# Mutating an antibody Fv against a bacterial antibiotic biosynthesis monooxygenase

The starting design is an antibody Fv whose heavy and light loops lie across helices and strands of its target, a bacterial antibiotic biosynthesis monooxygenase.

Target: MYGLIGKMRATRGQRDAMMDVLLASTGAMPGCLSYIIATDPADADAIWVTEVWTDQASHKASLQLPEVQAAIAKARPIIAGFEFQVETHPVGGFGLPAPEKGS

Starting design: VH: EVQLVESGGGLVQPGRSLRLSCTASGFTITNAWMSWVRQAPGKGLEWVAEIINNDLIYHTEYAESVKGRFTISRDDSKSIVYLQMNSLRTEDTALYYCTRYPLYDPDKDSDDEEYKQVWGKGTTVTVSS VL: DIQMTQSPSSVSASVGDRVTITCRASQSINIFLNWYQQKPGKAPKLLIYAADTLESGVPSRFSGSGSGTDFTLTISSLQPEDFASYFCQQYGDYPLTFGGGTKVEME

The two are predicted to dock like this:
């Protein structure tokens, strides 16, 4: 599994608008196992995104989906920055499929 | 000091190619949004292309007038943004600027030069037969 | 593409005059409009973003207003250093587009 944890910043006063754009684009994404959008309770301009994918290739392919490209275009004027971005290798957990053995 | 320096301009015939380079210093381009803007002699400004990048995503956009002919790219290890210009036309004649979009970082003052929009001095491309 | 119609194309003015420049978008761009100043031989300089927000270090005689499709840059009392070209740019949708520019000249 391929994981991403990121913190995005909206321009001042635009966090709700950015969440609306992101939530509108969370339709079916092949290979997406979890996609969580959350507010930062200590920072009114910040949004956390936590993602789990079957593999990195599925995540890369999702960036080319028309819905994802449209969301990037809509968010472009209100994105202030990307403050934290890390890759993880999820091994499982509640809500995720069990890893296959023997591969 | 934050700087952008464009290079690779020159005189070329229609149908030929050029590659422009934009060398960045004083900041890391890994998470920066970088653009090319051009200005024909005595004319206004035209946005050409933009590259949005961080460790995990990659997105490019182009003006309709250059789509399919121009390609924006970057080399993070060299801090260079490229504009590959193929099938050049006389209407591509312009001064080409490289720019950095201002992105906010909460650990830095908004008045810091690292947050401000940055423009290079430009490089001239002349397409003439 | 969103077309930006900027007017006037030029204006002759004297020091101390109030100068007003307008931009109209072919469709709504919310508040996502920049104003740039450009002097001959120089790169553009950002004056105003988000339609009405002055960039750091820009004199308060510059102001912006508008939302949706109609936008205005005002110089309340023109100074000698303000003779330049001015451009609006929308950034609400790709491709980003500039207005045609306004040259502010000494009368």
């Amino acid at each position: 599994m391929y994981g991403l944890i990121g913190k995005m910043r909206a321009t001042r006063g635009q966090r709700d608008a950015m969440m609306d754009v992101l939530l509108a684009s969370t339709g079916a994404m092949p290979g997406c196992l979890s996609y969580i959008i959350a507010t930062d309770p200590a920072d009114a301009d910040a949004i956390w995104v936590t993602e789990v994918w079957t593999d990195q290739a599925s995540h890369k392919a999702s960036l080319q989906l028309p819905e994802v490209q449209a969301a990037i275009a809509k968010a472009r004027p209100i994105i202030a920055g990307f403050e934290f971005q890390v890759e993880t290798h999820p091994v499982g957990g509640f809500g995720l499929p069990a890893p296959e053995k023997g591969s | 000091e934050v700087q952008l320096v464009e290079s690779g301009g020159g005189l070329v015939q229609p149908g030929r190619s050029l590659r422009l380079s934009c060398t960045a210093s004083g900041f890391t381009i890994t998470n920066a949004w970088m653009s090319w803007v051009r200005q024909a002699p005595g004319k206004g400004l035209e946005w050409v292309a933009e590259i949005i990048n961080n460790d995990l995503i990659y997105h490019t956009e182009y003006a309709e007038s250059v789509k399919g002919r121009f390609t924006i790219s970057r080399d993070d290890s060299k801090s260079i943004v490229y504009l590959q210009m193929n099938s050049l036309r006389t209407e591509d004649t312009a001064l080409y600027y490289c720019t950095r979009y201002p992105l906010y970082d909460p650990d830095k003052d908004s008045d810091d030069e690292e947050y401000k929009q940055v423009w290079g001095k430009g490089t001239t491309v002349t397409v003439s037969s | 593409d969103i077309q930006m119609t900027q007017s006037p194309s030029s204006v002759s003015a004297s020091v101390g005059d109030r100068v007003t420049i307008t931009c109209r978008a072919s469709q709504s761009i919310n508040i996502f409009l920049n104003w740039y100043q450009q002097k001959p031989g120089k790169a553009p300089k950002l004056l105003i973003y988000a339609a009405d927000t002055l960039e750091s270090g820009v004199p308060s005689r510059f102001s912006g207003s508008g939302s949706g499709t109609d936008f205005t840059l005002t110089i309340s009392s023109l100074q000698p250093e303000d003779f330049a070209s001015y451009f609006c740019q929308q950034y609400g949708d790709y491709p980003l587009t500039f207005g045609g520019g306004t040259k502010v000249e000494m009368e």

Numbering runs sequentially along each chain. Target Arg76 forms a salt bridge with heavy Glu50 and lies against heavy Trp33 and light Tyr94. Beside it, target Pro77 meets light Phe32 and Tyr91. Heavy CDR-H2 reaches target Leu63, Gln69 and Ile72, while CDR-H3 follows the strand from Ala80 to Glu83.

All structures here, and all gains or losses in binding, are computed rather than measured. Each mutation is made in the parent sequence, the best design so far.

## Trial 1: arginine in place of heavy Pro106

Heavy Pro106, in CDR-H3, rests against target Glu83. With arginine here, predicted affinity is about the same, and the parent sequence stays. The arginine sits near the like charge of target Lys7, while heavy Asn31 gains contact with target Phe82. These effects may offset each other.

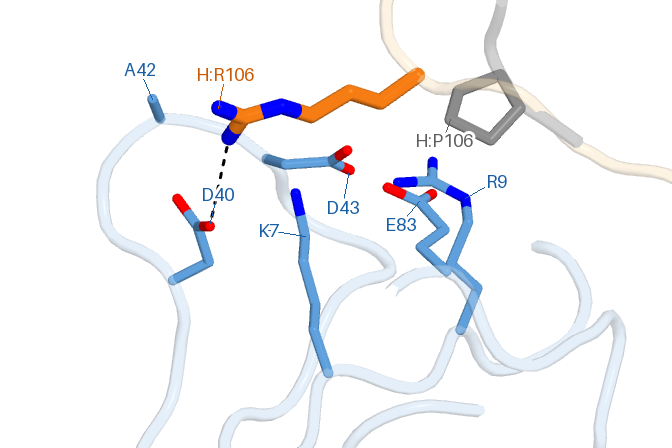
Arginine in place of heavy Pro106 near target Lys7, Arg9 and Glu83, with the old side chain gray, the new one orange and target residues blue. Each close-up shows one of several predicted models, with close polar atoms joined by dashes; only those that persist from model to model count as bonds in the text.

## Trial 2: lysine in place of light Tyr91

In CDR-L3, light Tyr91 packs against target Pro77. The lysine variant ranks lower and is dropped. The antibody adopts a different pose, in which the lysine forms a salt bridge with target Glu67 and a backbone hydrogen bond with Ala28. Aromatic rings pack well on proline, so the tyrosine probably helps hold the original arrangement.

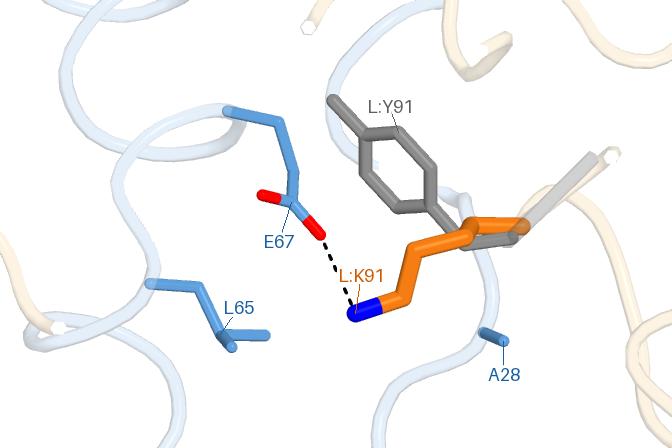
Lysine in place of light Tyr91 near target Ala28, Leu65 and Glu67, with the old binder laid onto the new pose.

## Trial 3: arginine in place of heavy Tyr101

Heavy Tyr101, in CDR-H3, only grazes target Arg76 and Ile79. Arginine is expected to reduce affinity sharply and is not kept. No reliable pose emerges, so its contacts are unknown. A positive charge beside target Arg76 is a plausible cause.

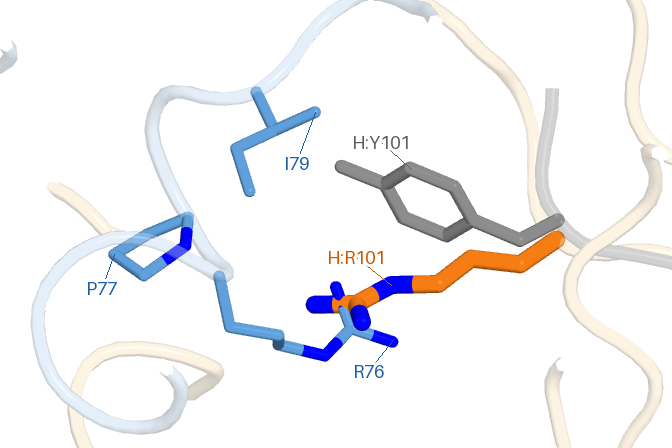
Arginine in place of heavy Tyr101, laid onto the earlier pose beside target Arg76, Pro77 and Ile79.

## Trial 4: histidine in place of heavy Glu50

Heavy Glu50, in CDR-H2, supplies the salt bridge to target Arg76. The histidine variant ranks far lower and is discarded. It cannot be placed on the target with confidence. Histidine is mostly uncharged at neutral pH, so the mutation probably leaves the arginine without a countercharge.

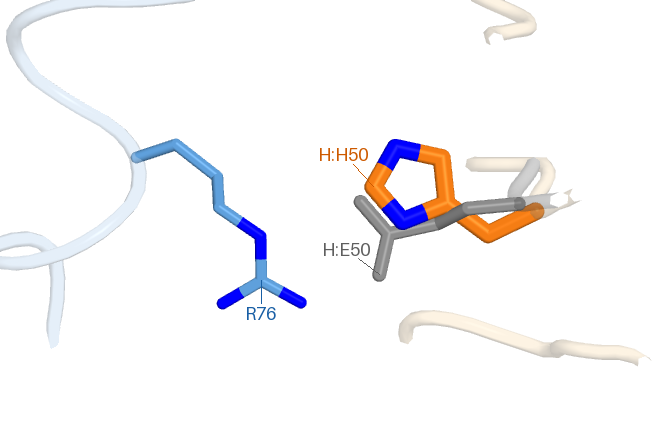
Histidine in place of heavy Glu50, laid onto the earlier pose beside target Arg76.

## Trial 5: phenylalanine in place of light Leu96

Light Leu96, in CDR-L3, scarcely reaches target Arg76. Predicted affinity is higher with phenylalanine, and this variant becomes the parent sequence. The ring packs against target Arg76, as heavy Ile52 now does too. Light Phe32 gains contact with target Gln14, and light Asp52 forms a salt bridge with target Arg12. An aromatic face suits arginine's flat, charged end and likely encloses it better, though the other new contacts may contribute.

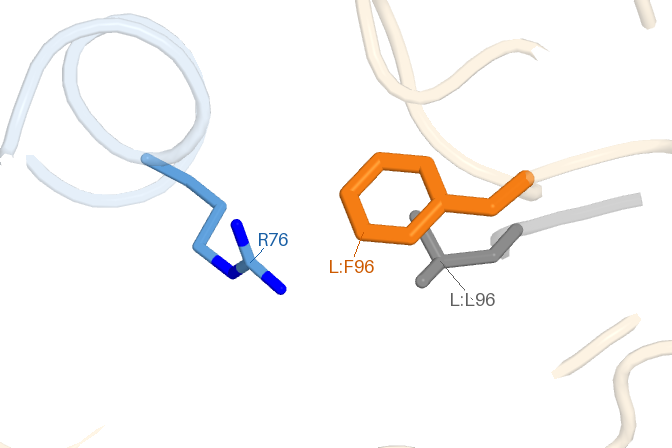
Phenylalanine in place of light Leu96, shown with target Arg76.

## Trial 6: glutamine in place of heavy Tyr101

In the new parent sequence, heavy Tyr101 lies against target Arg76. Glutamine leaves the ranking essentially unchanged and is not adopted. It makes no lasting target contact, and heavy Ile52 loses touch with target Arg76. The ring thus seems dispensable, which suggests that the penalty in trial 3 comes from introducing arginine.

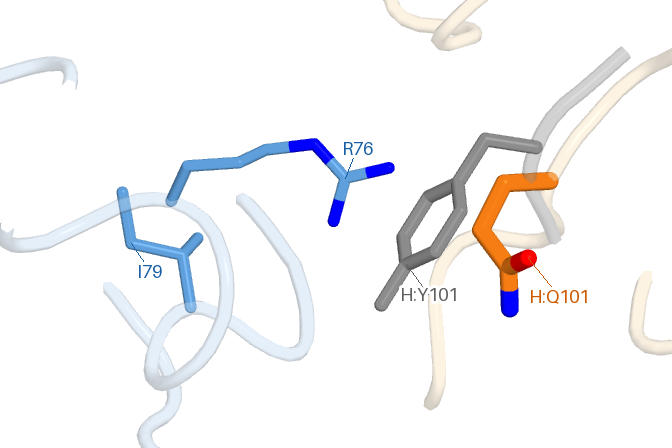
Glutamine in place of heavy Tyr101, shown with target Arg76 and Ile79.

## Trial 7: valine in place of light Gly92

Light Gly92, in CDR-L3, brushes target Pro77. With valine, predicted affinity is far lower, so glycine stays. Valine only skims target Ala73 and Pro77. Heavy Ile52 loses its packing with target Arg76, and heavy Asn54 and Leu56 lose theirs with Phe82, although heavy Asn31 and Tyr104 gain contacts. The local contacts do not explain so large a drop. The loop may need glycine's small size or backbone freedom.

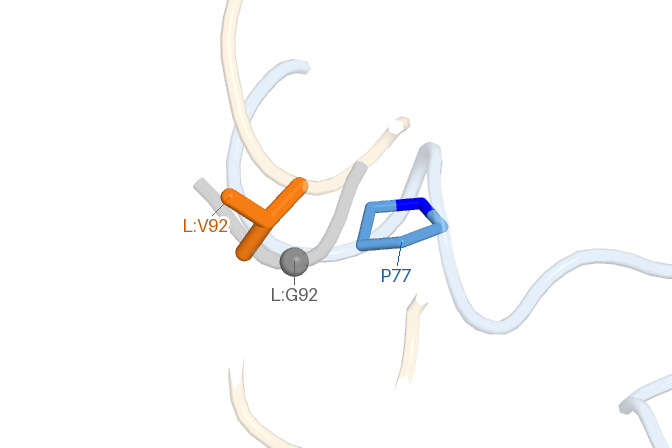
Valine in place of light Gly92, shown with target Pro77.

## Trial 8: serine in place of light Tyr91

This trial returns to light Tyr91 and its contact with target Pro77. Serine is expected to reduce affinity, and the tyrosine is retained. The short side chain hardly reaches the proline. Since lysine also ranks lower, the missing ring is the likely common cause.

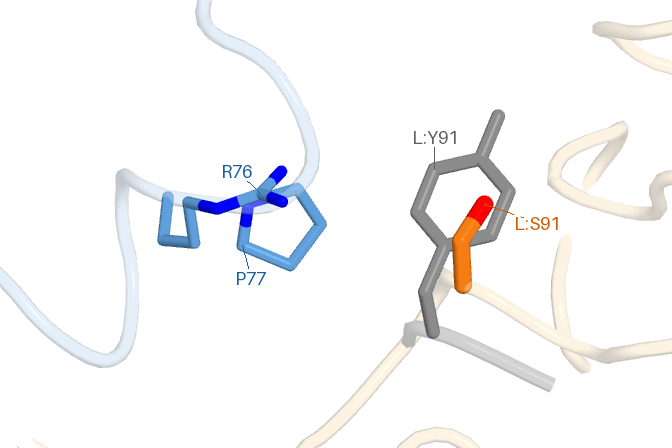
Serine in place of light Tyr91, shown with target Arg76 and Pro77.

## Trial 9: valine in place of light Phe32

Light Phe32, in CDR-L1, spans target Thr11, Gln14, Pro77 and Ile78. The valine variant ranks far lower and is set aside. Only a faint contact with target Pro77 remains. Hydrophobic character is apparently insufficient without the reach to cover this patch.

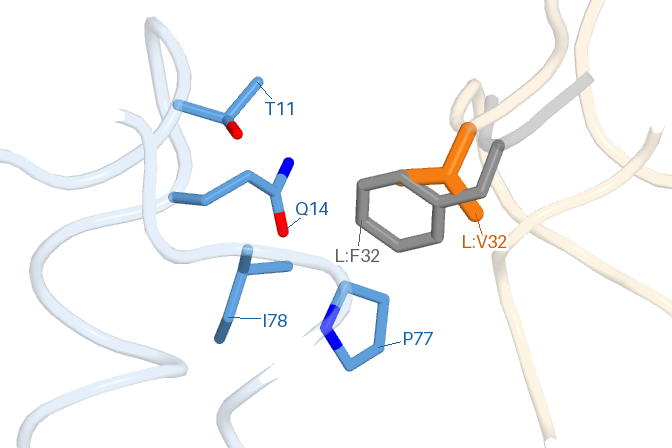
Valine in place of light Phe32, shown with target Thr11, Gln14, Pro77 and Ile78.

## Trial 10: arginine in place of heavy Tyr104

Heavy Tyr104, in CDR-H3, lies against target Arg9 and Glu83 and shares a backbone hydrogen bond with Ala80. Predicted affinity holds about level with arginine, so the parent sequence stands. The side-chain packing goes, but the hydrogen bond survives. Heavy Pro106 now meets target Arg9, while heavy Asp105 nears the like charge of target Glu83. The backbone may matter more here than the side chain.

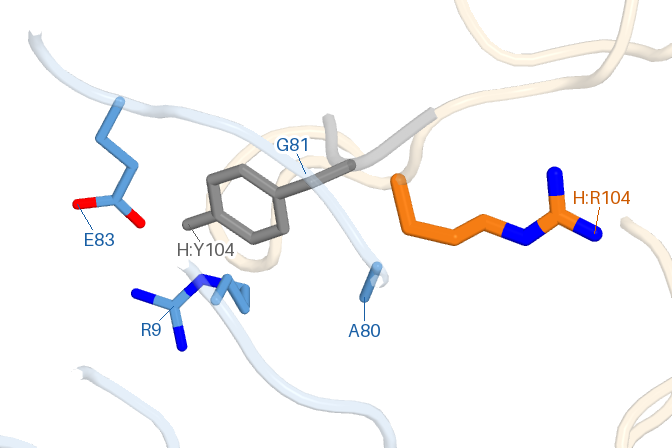
Arginine in place of heavy Tyr104, shown with target Arg9, Ala80, Gly81 and Glu83.

## Trial 11: serine in place of light Phe32

Light Phe32 still covers target Thr11, Gln14, Pro77 and Ile78. Serine gives lower predicted affinity and is not carried forward. Like valine, it just grazes target Pro77, again pointing to a need for the ring. Light Ile31 picks up contact with target Thr11, which may be why the loss is smaller than with valine.

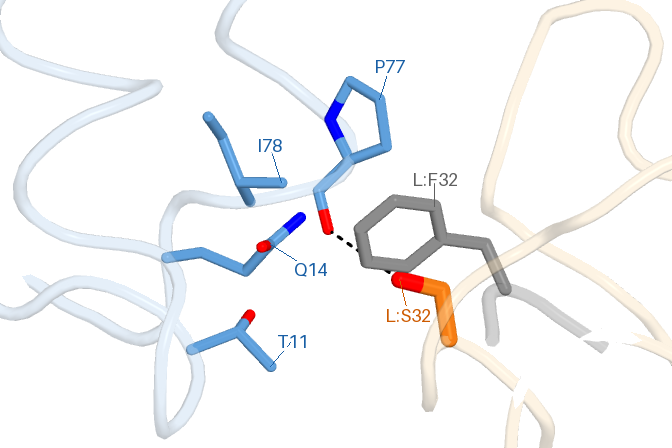
Serine in place of light Phe32, shown with target Thr11, Gln14, Pro77 and Ile78.

## Trial 12: phenylalanine in place of heavy Leu103

Heavy Leu103, in CDR-H3, sits over target Gly81. Phenylalanine ranks lower, and leucine remains. The ring makes only glancing contact with target Phe82. CDR-H2 trades packing on target Arg76 and Phe82 for contacts with Leu63 and Glu87, and heavy Asp55 approaches the like charge of target Glu51. The bulkier ring probably fits less well against the strand.

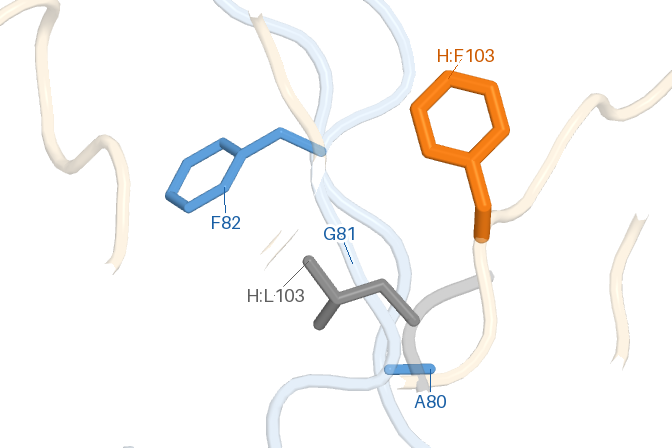
Phenylalanine in place of heavy Leu103, shown with target Ala80, Gly81 and Phe82.

## Trial 13: glutamine in place of heavy His59

Heavy His59, in CDR-H2, hydrogen-bonds to target Gln69 and nestles against it, Ile72 and Ala73. The mutation is expected to reduce affinity and is left behind. The pose shifts, and glutamine only brushes target Leu63 and Ile72. Neighbouring contacts rearrange, again bringing heavy Asp55 near target Glu51. Glutamine can form hydrogen bonds, but seemingly cannot match the ring's fit against this helix.

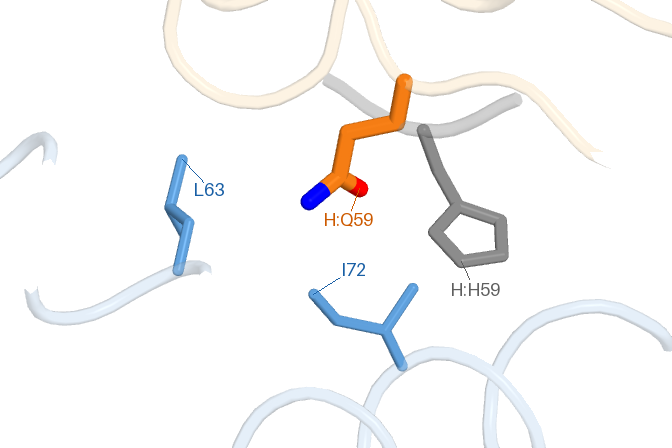
Glutamine in place of heavy His59 near target Leu63 and Ile72, with the old binder laid onto the new pose.

## Trial 14: threonine in place of heavy Tyr58

Heavy Tyr58, in CDR-H2, makes a backbone hydrogen bond to target Gln69. With threonine, predicted affinity is far higher, and the mutation joins light Phe96 in the parent sequence. Threonine keeps the hydrogen bond and adds packing against target Leu63. Heavy Asn31 and Ile52 now meet target Phe82, and that asparagine hydrogen-bonds to target Gln85. In exchange, heavy Trp33 leaves target Ile79 and Phe82, and heavy Ile52 leaves Arg76. The compact, branched side chain may let the heavy loops settle more closely onto the target.

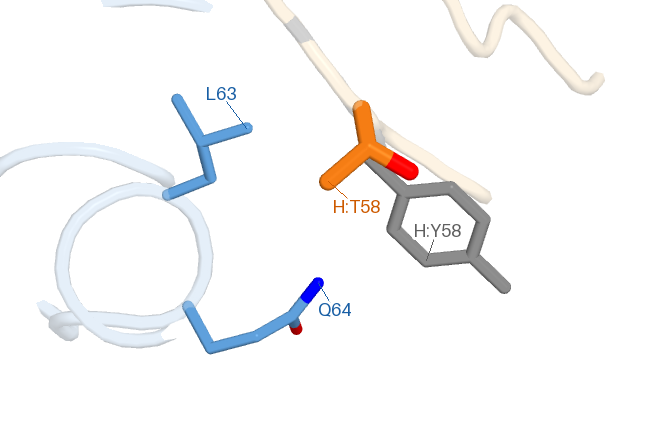
Threonine in place of heavy Tyr58, shown with target Leu63 and Gln64.

## Trial 15: threonine in place of light Tyr94

Light Tyr94, in CDR-L3, leans on target Ala73 and Arg76. This variant ranks lower, leaving the parent sequence as it is. Threonine finds no stable contact, probably because it is too short. Unlike the tyrosine replaced in trial 14, this one has packing against the target to lose.

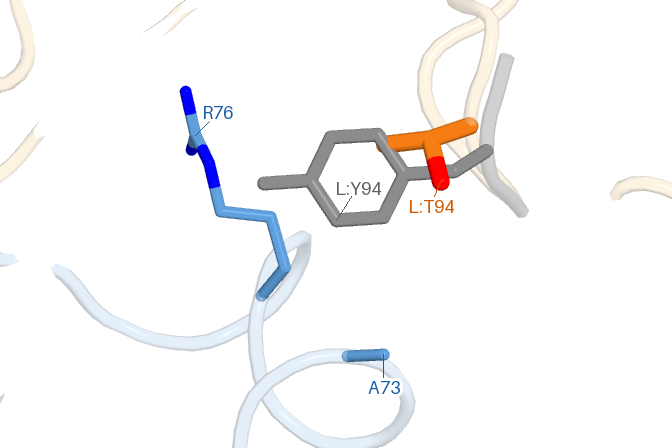
Threonine in place of light Tyr94, shown with target Ala73 and Arg76.

## The final design

The best design carries phenylalanine in place of light Leu96 and threonine in place of heavy Tyr58. It ranks far higher than the start, and its interface is predicted with confidence.

Final design: VH: EVQLVESGGGLVQPGRSLRLSCTASGFTITNAWMSWVRQAPGKGLEWVAEIINNDLITHTEYAESVKGRFTISRDDSKSIVYLQMNSLRTEDTALYYCTRYPLYDPDKDSDDEEYKQVWGKGTTVTVSS VL: DIQMTQSPSSVSASVGDRVTITCRASQSINIFLNWYQQKPGKAPKLLIYAADTLESGVPSRFSGSGSGTDFTLTISSLQPEDFASYFCQQYGDYPFTFGGGTKVEME

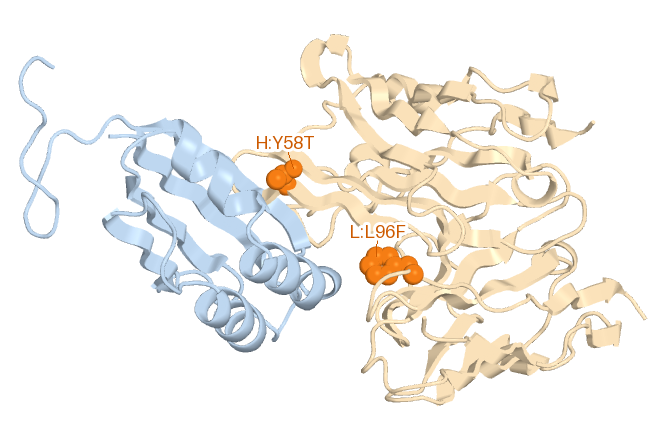
The whole final complex, with the target pale blue, the binder pale orange, and light Phe96 and heavy Thr58 as orange spheres.

## What this target wants from a binder

The predictions favor surrounding target Arg76 with an acidic side chain at heavy 50 and aromatic rings at light 94 and 96, alongside the untested heavy Trp33. Target Pro77 likewise prefers rings, at light 32 and 91. In CDR-H2, the favored pair is a compact threonine at heavy 58, against target Leu63, and histidine at heavy 59, against target Gln69 and Ile72. Heavy 104 and 106 each tolerate arginine, and heavy 101 tolerates glutamine, without a predicted gain.

The predictions argue against removing the countercharge to target Arg76, placing arginine beside it at heavy 101, replacing the light-chain contact rings with non-aromatic side chains, or adding bulk at light Gly92 or heavy Leu103.